User: I'd like to understand what makes a nanobody better against one particular target, a VRR-NUC domain-containing protein from Candidatus Scalindua sp. These are the two starting chains, each numbered sequentially from its first residue.
Target sequence: MKVEKNKLILSEAEIQHQIMEYLALIPKVVPKFWRQNTGAMKIEDRFIKFGETGTSDILGYMNDGKILAIEVKRPGENPTPEQLKFLRGIHKANGIAIIARRIEDVNMRLKMAGYLK
Starting nanobody: QVQLQESGGGSVQAGGSLKLSCAASGRTFSISYMGWFRQAPGQDREFVATINWKGSANYADSVKGRFTISRDNAKNTGYLQMNSLKPEDTAVYYCAALQYPLDDNEFPKFYWGQGTQVTVSS

Here is the predicted structure of the unmutated complex.
């Protein structure tokens, strides 16, 4: 956590942690969520990928079974094309696909979708 | 780019009715939700109601049964019928829209209107 020009600036990991803590407070709305790991590893002369490219940082499901996907970004940053494609696929399949830079982004989207009052 | 313009605000006695409109213009494709939020002086902006493109609506508990949200997709316009108004409903009402493009590399975006004042007197 850094403070610049009298503002609190959170890393992406800190924002993700805050969102995870928020989700833990609403288990009747989001019964299950987890941090999704993706990446690549170099073994000898080749790369080995694990996880699907563009997969969102947080996955879970809503209390009605719809998929929840949250891509976490710092303010001013945007998802990559692969991350957008993943989110768009979830949205098209009637899941809940969110780009979140703070807890309020998640809260507002869940209200608009009718999960919170 | 989407522009939202509210209309229909004003002053009314308690128990009265008002109908708000929100006209969307510009690039109005893929508007997944249209909704209303309100803000009273000294308070945070509060959720009121939303409606998705299929017509499914959701309401805050404080307005359920008194307010009805609707939308006309052909006109890109949302409506909020407000009945049985109370002084506690006094606020600036903001239209909101979520654009969620399905076929482009464009990002999902929220848009806000400039707000319309609703005043309910005793």
């Amino acid at each position: 956590m850094k403070v610049e020009k009298n503002k609190l600036i959170l890393s992406e990991a800190e924002i993700q942690h805050q969102i995870m803590e928020y989700l833990a407070l609403i288990p009747k709305v989001v019964p299950k969520f987890w941090r999704q790991n993706t990446g690549a590893m170099k073994i000898e002369d080749r790369f080995i990928k694990f996880g699907e490219t563009g997969t969102s940082d947080i996955l879970g499901y809503m209390n009605d079974g719809k998929i929840l996907a949250i891509e976490v970004k710092r303010p001013g940053e945007n998802p990559t094309p692969e991350q957008l494609k993943f989110l768009r696929g979830i949205h098209k399949a009637n899941g809940i696909a969110i780009i979140a830079r703070r807890i309020e982004d998640v809260n507002m989207r869940l209200k608009m979708a009718g999960y919170l009052k | 780019q989407v522009q939202l313009q509210e209309s229909g605000g004003g002053s009314v006695q308690a128990g009265g009715s008002l109908k708000l409109s929100c006209a969307a213009s510009g690039r109005t494709f893929s508007i997944s939700y249209m909704g209303w939020f309100r803000q009273a002086p000294g308070q945070d902006r509060e959720f009121v109601a939303t409606i998705n493109w299929k017509g499914s609506a959701n309401y805050a508990d404080s307005v359920k049964g008194r307010f009805t949200i609707s939308r006309d997709n052909a006109k890109n316009t949302g409506y909020l019928q407000m009945n049985s108004l109370k002084p506690e409903d006094t606020a600036v009402y903001y239209c909101a829209a979520l654009q969620y493009p399905l076929d482009d590399n464009e990002f999902p975006k929220f848009y806000w209107g400039q707000g319309t004042q609703v005043t309910v007197s005793s």
What is this target, and where does the nanobody sit on it?

Advisor: VRR-NUC domains are a family associated with nucleases. The site combines two helical stretches, one around target L84, R88, H91 and K92 and the other running from M108 to A113, with a strand at I96 to I99 and nearby loops. It is therefore greasy in places and strongly basic in others, with R88, K92, R109, K111 and K117 all close by.

In the starting model, binder Y33 (CDR1) packs against target M112 and A113, and the side chain of T50 (CDR2) hydrogen-bonds to M112's backbone. CDR3 does much of the rest. Y100 lies on H91 and A97 and hydrogen-bonds to A97's backbone, L102 rests on K92, the backbone of D104 hydrogen-bonds to R88, F107 packs against N78, P79 and L84, and F110 covers M108 and M112.

Structures and outcomes alike are computed, not measured: a model generated each interface, and scoring it gave the predicted effect on binding.

User: Start with S32→E/L102→D/N105→T, one substitution in CDR1 and two in CDR3. Had the designers chosen it, would the binder have held onto the target more firmly?

Advisor: No, the prediction is about as firmly as before, so the starting design remains the running best. L102 gives up its packing on target K92, while D102 forms a salt bridge with R88. E32 now packs on H91, which S32 only grazed, and T105 loses N105's slight contacts with L84 and R88. Perhaps the new charge pairing roughly pays for the lost greasy contact.

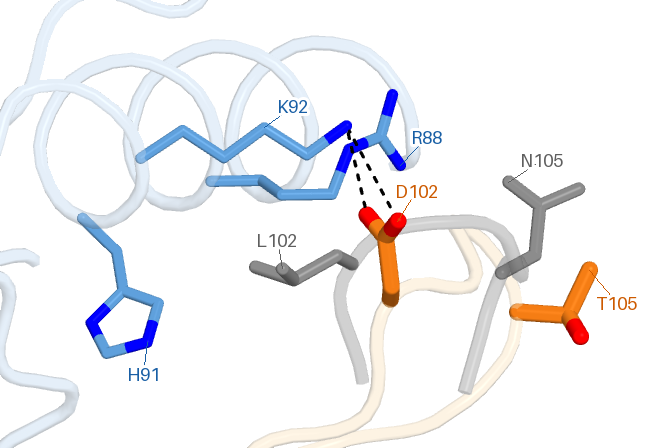
Close-up of L102→D and N105→T near target R88, H91 and K92, with old side chains gray, new ones orange and target residues blue. Only one of the repeated predictions is pictured each time, with dashes for its possible hydrogen bonds; the text goes by what most predictions agree on, which may be fewer bonds.

User: Next, N58→H/Y100→I/F110→Y, spanning CDR2 and CDR3. Does it improve binding to the target?

Advisor: No, it is predicted to make binding much worse, and the starting design stays in place. N58 had packed on target G114, Y100 on H91 and A97, and F110 on M108 and M112. The model can't place the variant reliably, so its new contacts are unknown. One plausible factor is that isoleucine has neither the ring nor the hydroxyl of Y100, but three changes arrived together and none can be blamed alone.

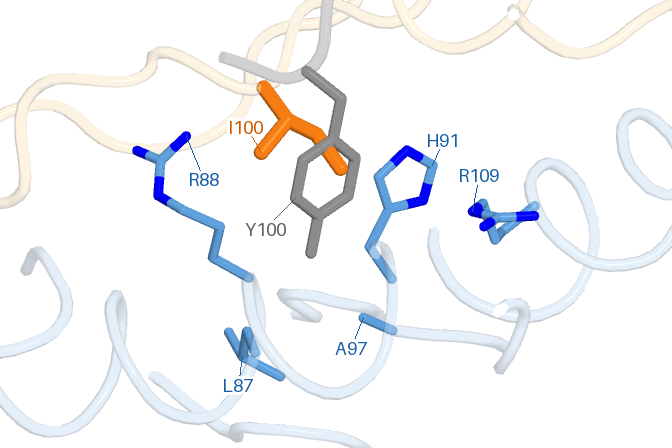
Close-up of Y100→I beside target L87, R88, H91, A97 and R109.

User: What about D104→W/N105→V/P108→M, all in CDR3? Does it render the binder less effective at binding the target?

Advisor: Yes, less effective by prediction, so the running best is unchanged. Before the change, D104's backbone hydrogen-bonds to target R88, N105 lightly touches L84 and R88, and P108 packs on I99. No dependable pose exists for the replacements. Losing an acidic side chain beside basic R88 may contribute, though the trio doesn't isolate it.

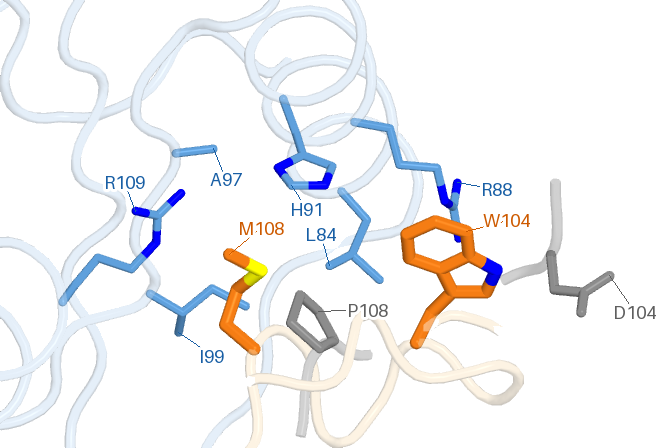
Close-up of D104→W and P108→M near target L84, R88, H91, A97, I99 and R109.

User: If P101→V/D104→Y/F107→Y went into the binder, would the complex with the target be more or less stable?

Advisor: Much less stable, according to the prediction, and the starting design is kept. P101 only brushes target R88, D104 reaches R88 through its backbone, and F107 packs on N78, P79 and L84. The variant's own interface is too uncertain to read. Again an acid near R88 is gone, which is a possible reason but not a proven one, since P101 and F107 change too.

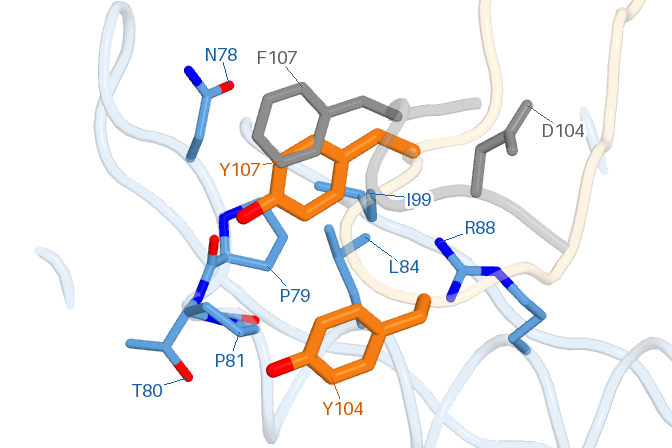
Close-up of D104→Y and F107→Y, laid onto the earlier design's pose, with target N78, P79, T80, P81, L84, R88 and I99.

User: Had the designers chosen Y100→K/L102→G/F110→H, would the binder have held onto the target more firmly?

Advisor: No, far less firmly, as modelled; the starting design carries on. The originals supply Y100's contacts with target H91 and A97, L102's packing on K92, and F110's packing on M108 and M112. Where the new residues settle is unclear. K100 brings positive charge to an already basic surface and G102 has no side chain to pack, so either could hurt, but the variant doesn't separate them.

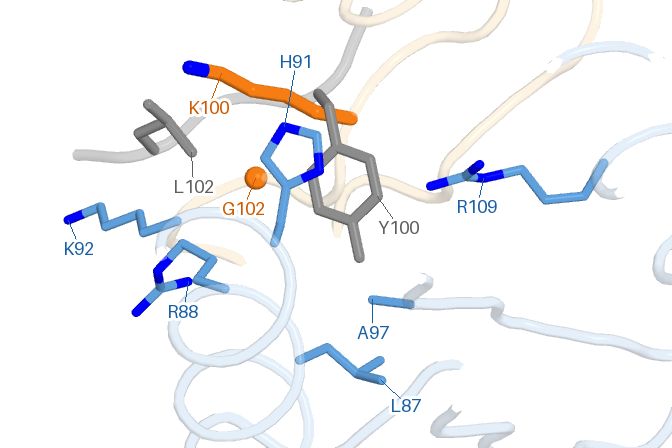
Close-up of Y100→K and L102→G near target L87, R88, H91, K92, A97 and R109.

User: Now Y33→L/L98→M/L102→Y, one substitution in CDR1 and two in CDR3. Does it improve binding to the target?

Advisor: No, it is predicted to make binding much worse, and the running best still doesn't move. Y33 packs on target M112 and A113, L98 on R109, and L102 on K92. The model offers no trustworthy arrangement for their replacements. Leucine lacks Y33's broad aromatic ring, which may matter against M112, but the blame can't be divided among the three.

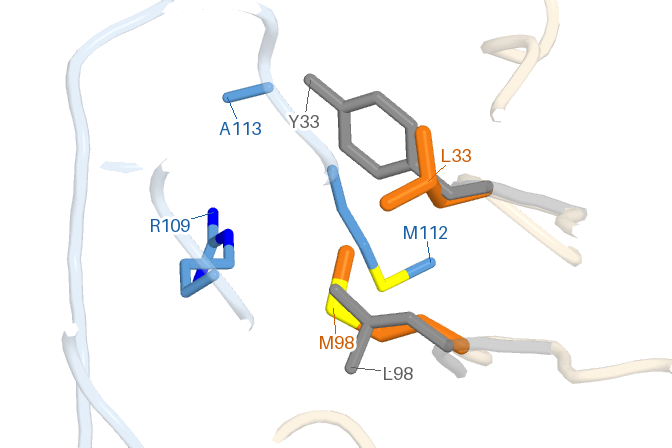
Close-up of Y33→L and L98→M, laid onto the earlier design's pose, with target R109, M112 and A113.

User: A single substitution this time: M34→I, in CDR1. Does it render the binder less effective at binding the target?

Advisor: No, more effective, by prediction, and I34 joins the running best. Neither M34 nor I34 makes steady contact with the target, so the contacts don't explain the gain. An indirect effect through the binder's own packing is possible, but nothing here shows it.

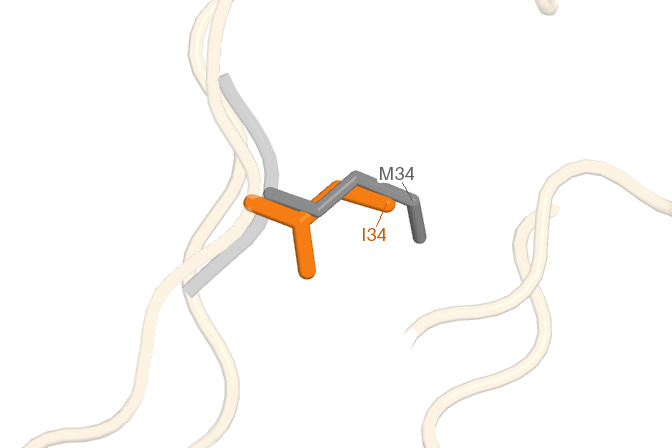
Close-up of M34→I, where no target residue is near enough to be drawn.

User: With I34 in place, if N58→H/D103→S/F110→Y went in, would the complex with the target be more or less stable?

Advisor: Much more stable, the prediction says, so all three substitutions are carried forward. H58 keeps N58's packing on target G114. S103 gains a backbone hydrogen bond to R88, which D103 only touched. Y110 still packs on M108 and M112, though F110's contact with R109 goes, and binder W53 newly packs on H91. The extra contacts with R88 and H91 fit the gain, but no one substitution earns the credit. H58 and Y110 also appeared in the failed variant with I100, so neither is harmful in every setting.

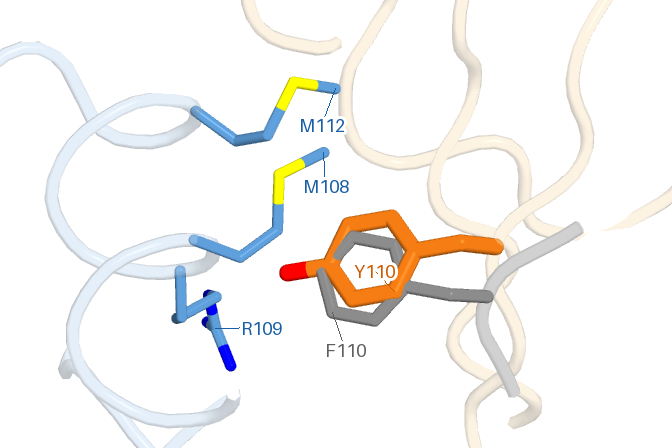
Close-up of F110→Y beside target M108, R109 and M112.

User: Had the designers then chosen I34→L/L102→V/Y110→F, would the binder have held onto the target more firmly?

Advisor: No, far less firmly, as predicted, and the running best keeps I34, L102 and Y110. The direct contacts barely shift: L34 still grazes target M112, V102 touches R88 but no longer H91, and F110 packs on M108 and M112 just as Y110 did. P101 even gains a backbone hydrogen bond to R88, while Y100 stops packing on R109. These changes seem too small to account for so large a drop.

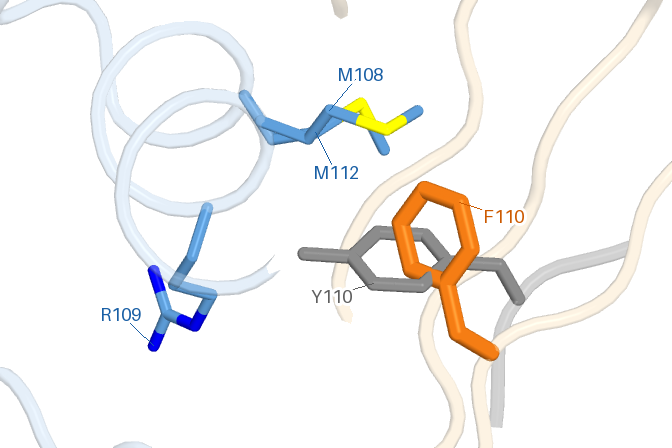
Close-up of Y110→F beside target M108, R109 and M112.

User: Does S56→R, a lone substitution in CDR2, improve binding to the target?

Advisor: No, it is predicted to make binding much worse, and S56 is retained. S56 has no steady contact with the target, whereas R56 comes close to target K66. Two positive charges repel, which probably contributes. Binder D61 does gain a salt bridge with target K117, but that evidently doesn't rescue the variant.

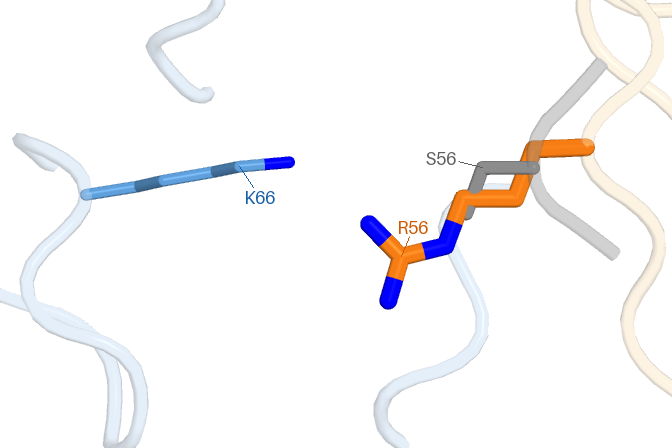
Close-up of S56→R near target K66.

User: And S32→V/T50→W/L102→M, with one change in each CDR? Does it render the binder less effective at binding the target?

Advisor: Yes, far less effective in the prediction, so the running best stands. There, S32 hydrogen-bonds to target H91, T50's side chain hydrogen-bonds to the backbone of M112 and packs on it, and L102 lightly touches R88 and H91. The new side chains have no reliable placement. Valine can't replace S32's hydrogen bond and tryptophan is far bulkier than threonine; either could matter, and the variant doesn't say which.

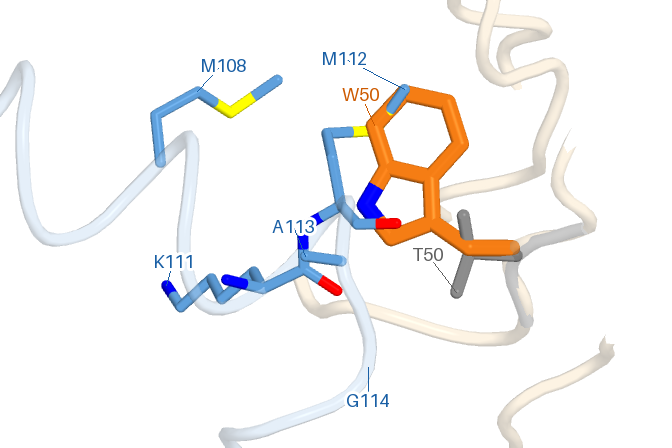
Close-up of T50→W, laid onto the earlier design's pose, with target M108, K111, M112, A113 and G114.

User: If I34→L/F107→N/Y110→M went into the binder, would the complex with the target be more or less stable?

Advisor: Much less stable, by prediction, and nothing is carried over. F107 packs on target N78, P79 and L84; N107 keeps only N78. M110 holds Y110's contacts with M108 and M112, and L34 loses a faint touch on M112. Elsewhere, T50's hydrogen bond to M112's backbone and Y100's packing on R109 disappear, while L102 gains packing on K92. Swapping a large aromatic ring for small, polar asparagine is a likely contributor, though not an isolated one.

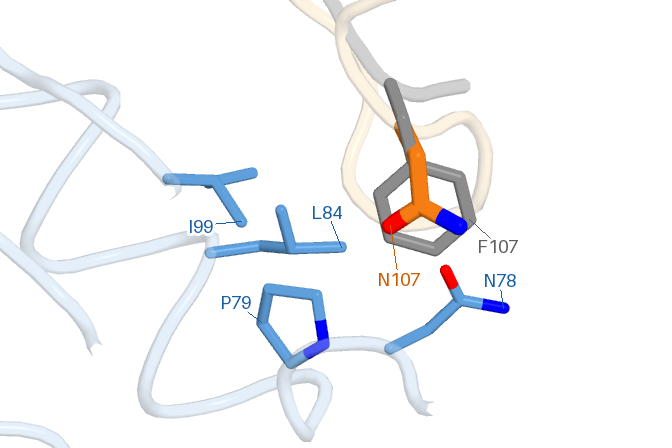
Close-up of F107→N near target N78, P79, L84 and I99.

User: Y100→I came up earlier in a group. Had the designers chosen it alone, on the running best, would the binder have held onto the target more firmly?

Advisor: No, far less firmly, as modelled, and Y100 stays. Here the substitution stands by itself, so the predicted loss belongs to it. Y100 packs on target H91, A97 and R109, and its side chain hydrogen-bonds to A97's backbone. I100 can't be placed with confidence, but isoleucine has no aromatic ring and no polar group to make that bond, which probably explains much of the drop.

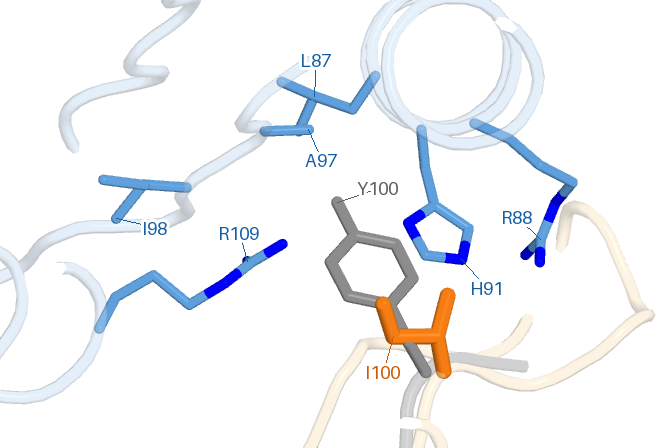
Close-up of Y100→I near target L87, R88, H91, A97, I98 and R109.

User: Does G35→L, at the end of CDR1, improve binding to the target?

Advisor: No, it is predicted to make binding much worse, and the running best keeps its glycine. G35 only grazes target M112, and the pose with L35 is unreliable. Since glycine has no side chain, leucine's added bulk may simply not fit here.

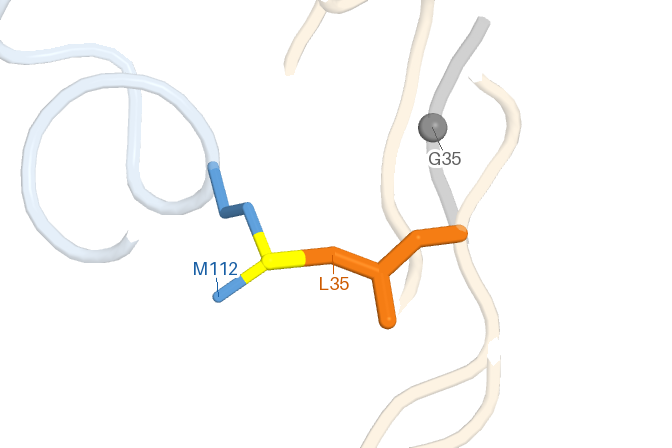
Close-up of G35→L beside target M112.

User: Next is Y59→V/L102→E/N105→T, one substitution in CDR2 and two in CDR3. Does it render the binder less effective at binding the target?

Advisor: No, more effective, by prediction, and all three enter the running best. E102 sits lightly against target R88 and K92, where L102 touched R88 and H91. T105 grazes L84, and V59 drops Y59's slight touch on K117. Elsewhere, N52 gains a hydrogen bond to N94 and F107 adds packing on I99, while S32 loses its hydrogen bond to H91 and binder K64 is no longer close to like-charged K117. An acidic residue facing two basic ones is a reasonable part of the explanation, but the three substitutions aren't separated.

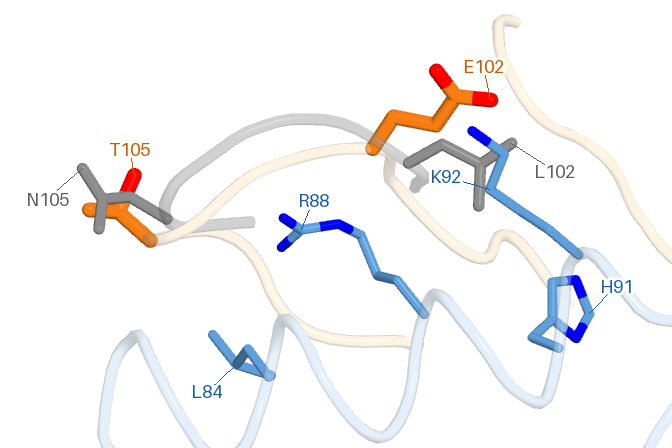
Close-up of L102→E and N105→T near target L84, R88, H91 and K92.

User: If P101→T went into that binder, would the complex with the target be more or less stable?

Advisor: Much less stable, the prediction says, so P101 remains. It barely contacts target R88, so lost contact alone is a weak explanation, and T101 has no dependable pose. Proline stiffens a backbone and threonine doesn't, so the CDR3 loop may lose a shape it needs.

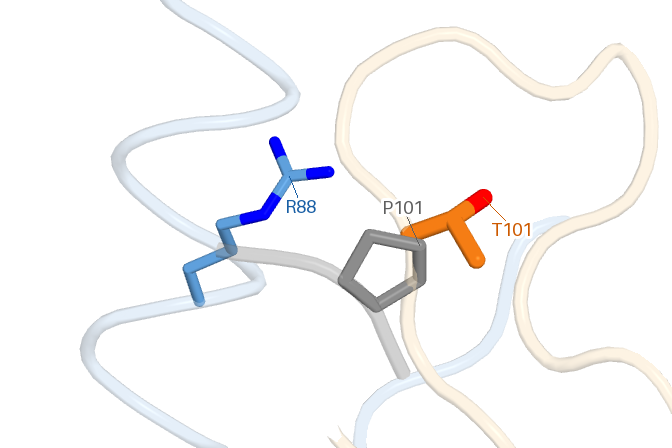
Close-up of P101→T beside target R88.

User: Had the designers chosen S30→G/S32→E/P101→T, pairing that change with two in CDR1, would the binder have held onto the target more firmly?

Advisor: No, far less firmly, as predicted, and the running best is untouched. G30, like S30, has no steady contact, and E32 grazes target H91 just as S32 did. T101 loses the touch on R88. Around them, the hydrogen bonds from N52 to N94 and from Y100 to A97's backbone vanish, as does W53's packing on H91. Gains from L98 to M112, Y100 to R109 and T105 to N78 don't compensate. T101 is a plausible culprit, having failed alone.

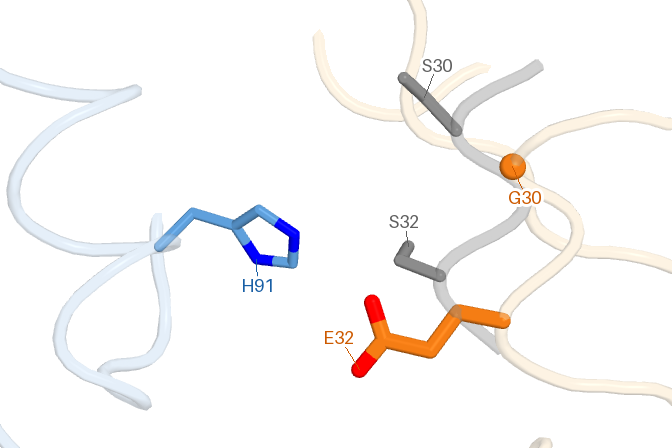
Close-up of S30→G and S32→E near target H91.

User: Does G35→N, a smaller and more polar choice than leucine, improve binding to the target?

Advisor: No, it makes binding worse in the prediction, and G35 is kept. N35 packs on target M112, as does binder W112, but Y33 and T50 lose their packing there and F107 loses I99. Even a modest side chain may take space its neighbors were using.

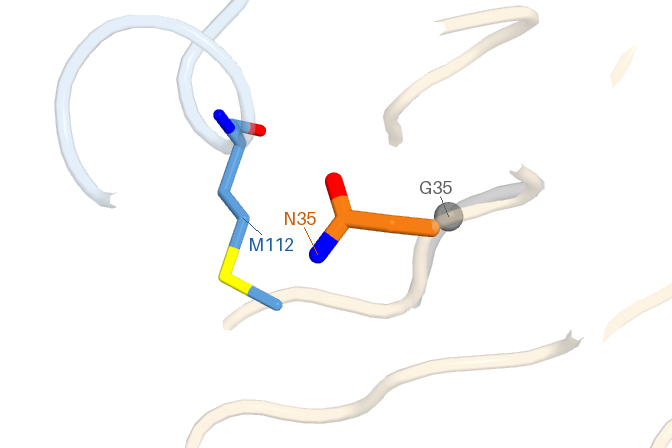
Close-up of G35→N beside target M112.

User: Does Y100→I, retested now that E102 and T105 are present, render the binder less effective at binding the target?

Advisor: Yes, far less effective, by prediction, so Y100 stays once more. In this background it packs on target R88, H91 and A97 and hydrogen-bonds to A97's backbone. The model again can't settle I100. The missing ring and hydroxyl remain the likeliest reason, and the altered surroundings don't remove the need for them.

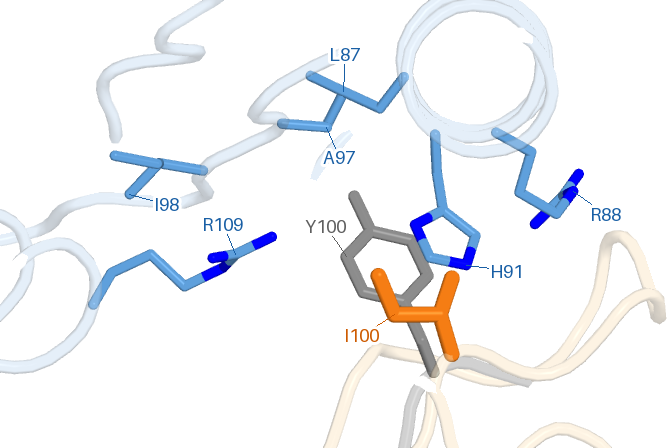
Close-up of Y100→I in the later design, near target L87, R88, H91, A97, I98 and R109.

User: So which design comes out best overall?

Advisor: The one completed by Y59→V/L102→E/N105→T, which also carries M34→I and N58→H/D103→S/F110→Y. It is predicted to bind far better than the starting design, through a confidently modelled interface. In it, D104 forms a salt bridge with target R88, alongside S103's backbone hydrogen bond to the same residue.
Final nanobody: QVQLQESGGGSVQAGGSLKLSCAASGRTFSISYIGWFRQAPGQDREFVATINWKGSAHVADSVKGRFTISRDNAKNTGYLQMNSLKPEDTAVYYCAALQYPESDTEFPKYYWGQGTQVTVSS

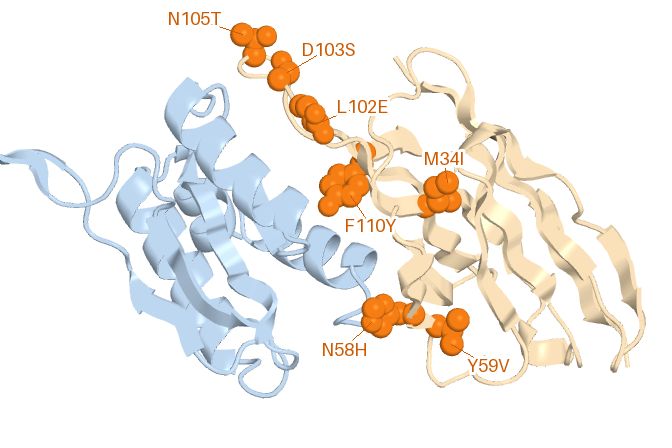
The whole final complex, target pale blue and binder pale orange, with the side chains that differ from the start as orange spheres.

User: What does this target want from a binder, then?

Advisor: The predictions favor a CDR3 anchored by tyrosine at Y100. Its ring meets H91 and A97, its side chain bonds to A97's backbone, and isoleucine fails there even alone. They also favor proline at P101, where threonine alone is costly, and glycine at G35, where both leucine and asparagine lose ground. At position 34, isoleucine beats methionine, for reasons the contacts don't reveal.

Other lessons are softer because substitutions came together. Near basic R88 and K92, acidic side chains look suitable: E102 belongs to the best design, D102 came in a neutral group, and both groups that replaced D104 lost. F107 suits the patch formed by N78, P79, L84 and I99, and groups that put tyrosine or asparagine there did poorly. Position 110 seems to want an aromatic residue over M108 and M112, with tyrosine part of the largest single gain. Y33 and T50 are worth keeping around M112, since the groups that replaced them fared badly.

What to avoid is extra positive charge facing this basic surface, as R56 near K66 suggests, and added bulk at G35. A contact list is also only a partial guide: some large predicted losses came with little visible change at the interface.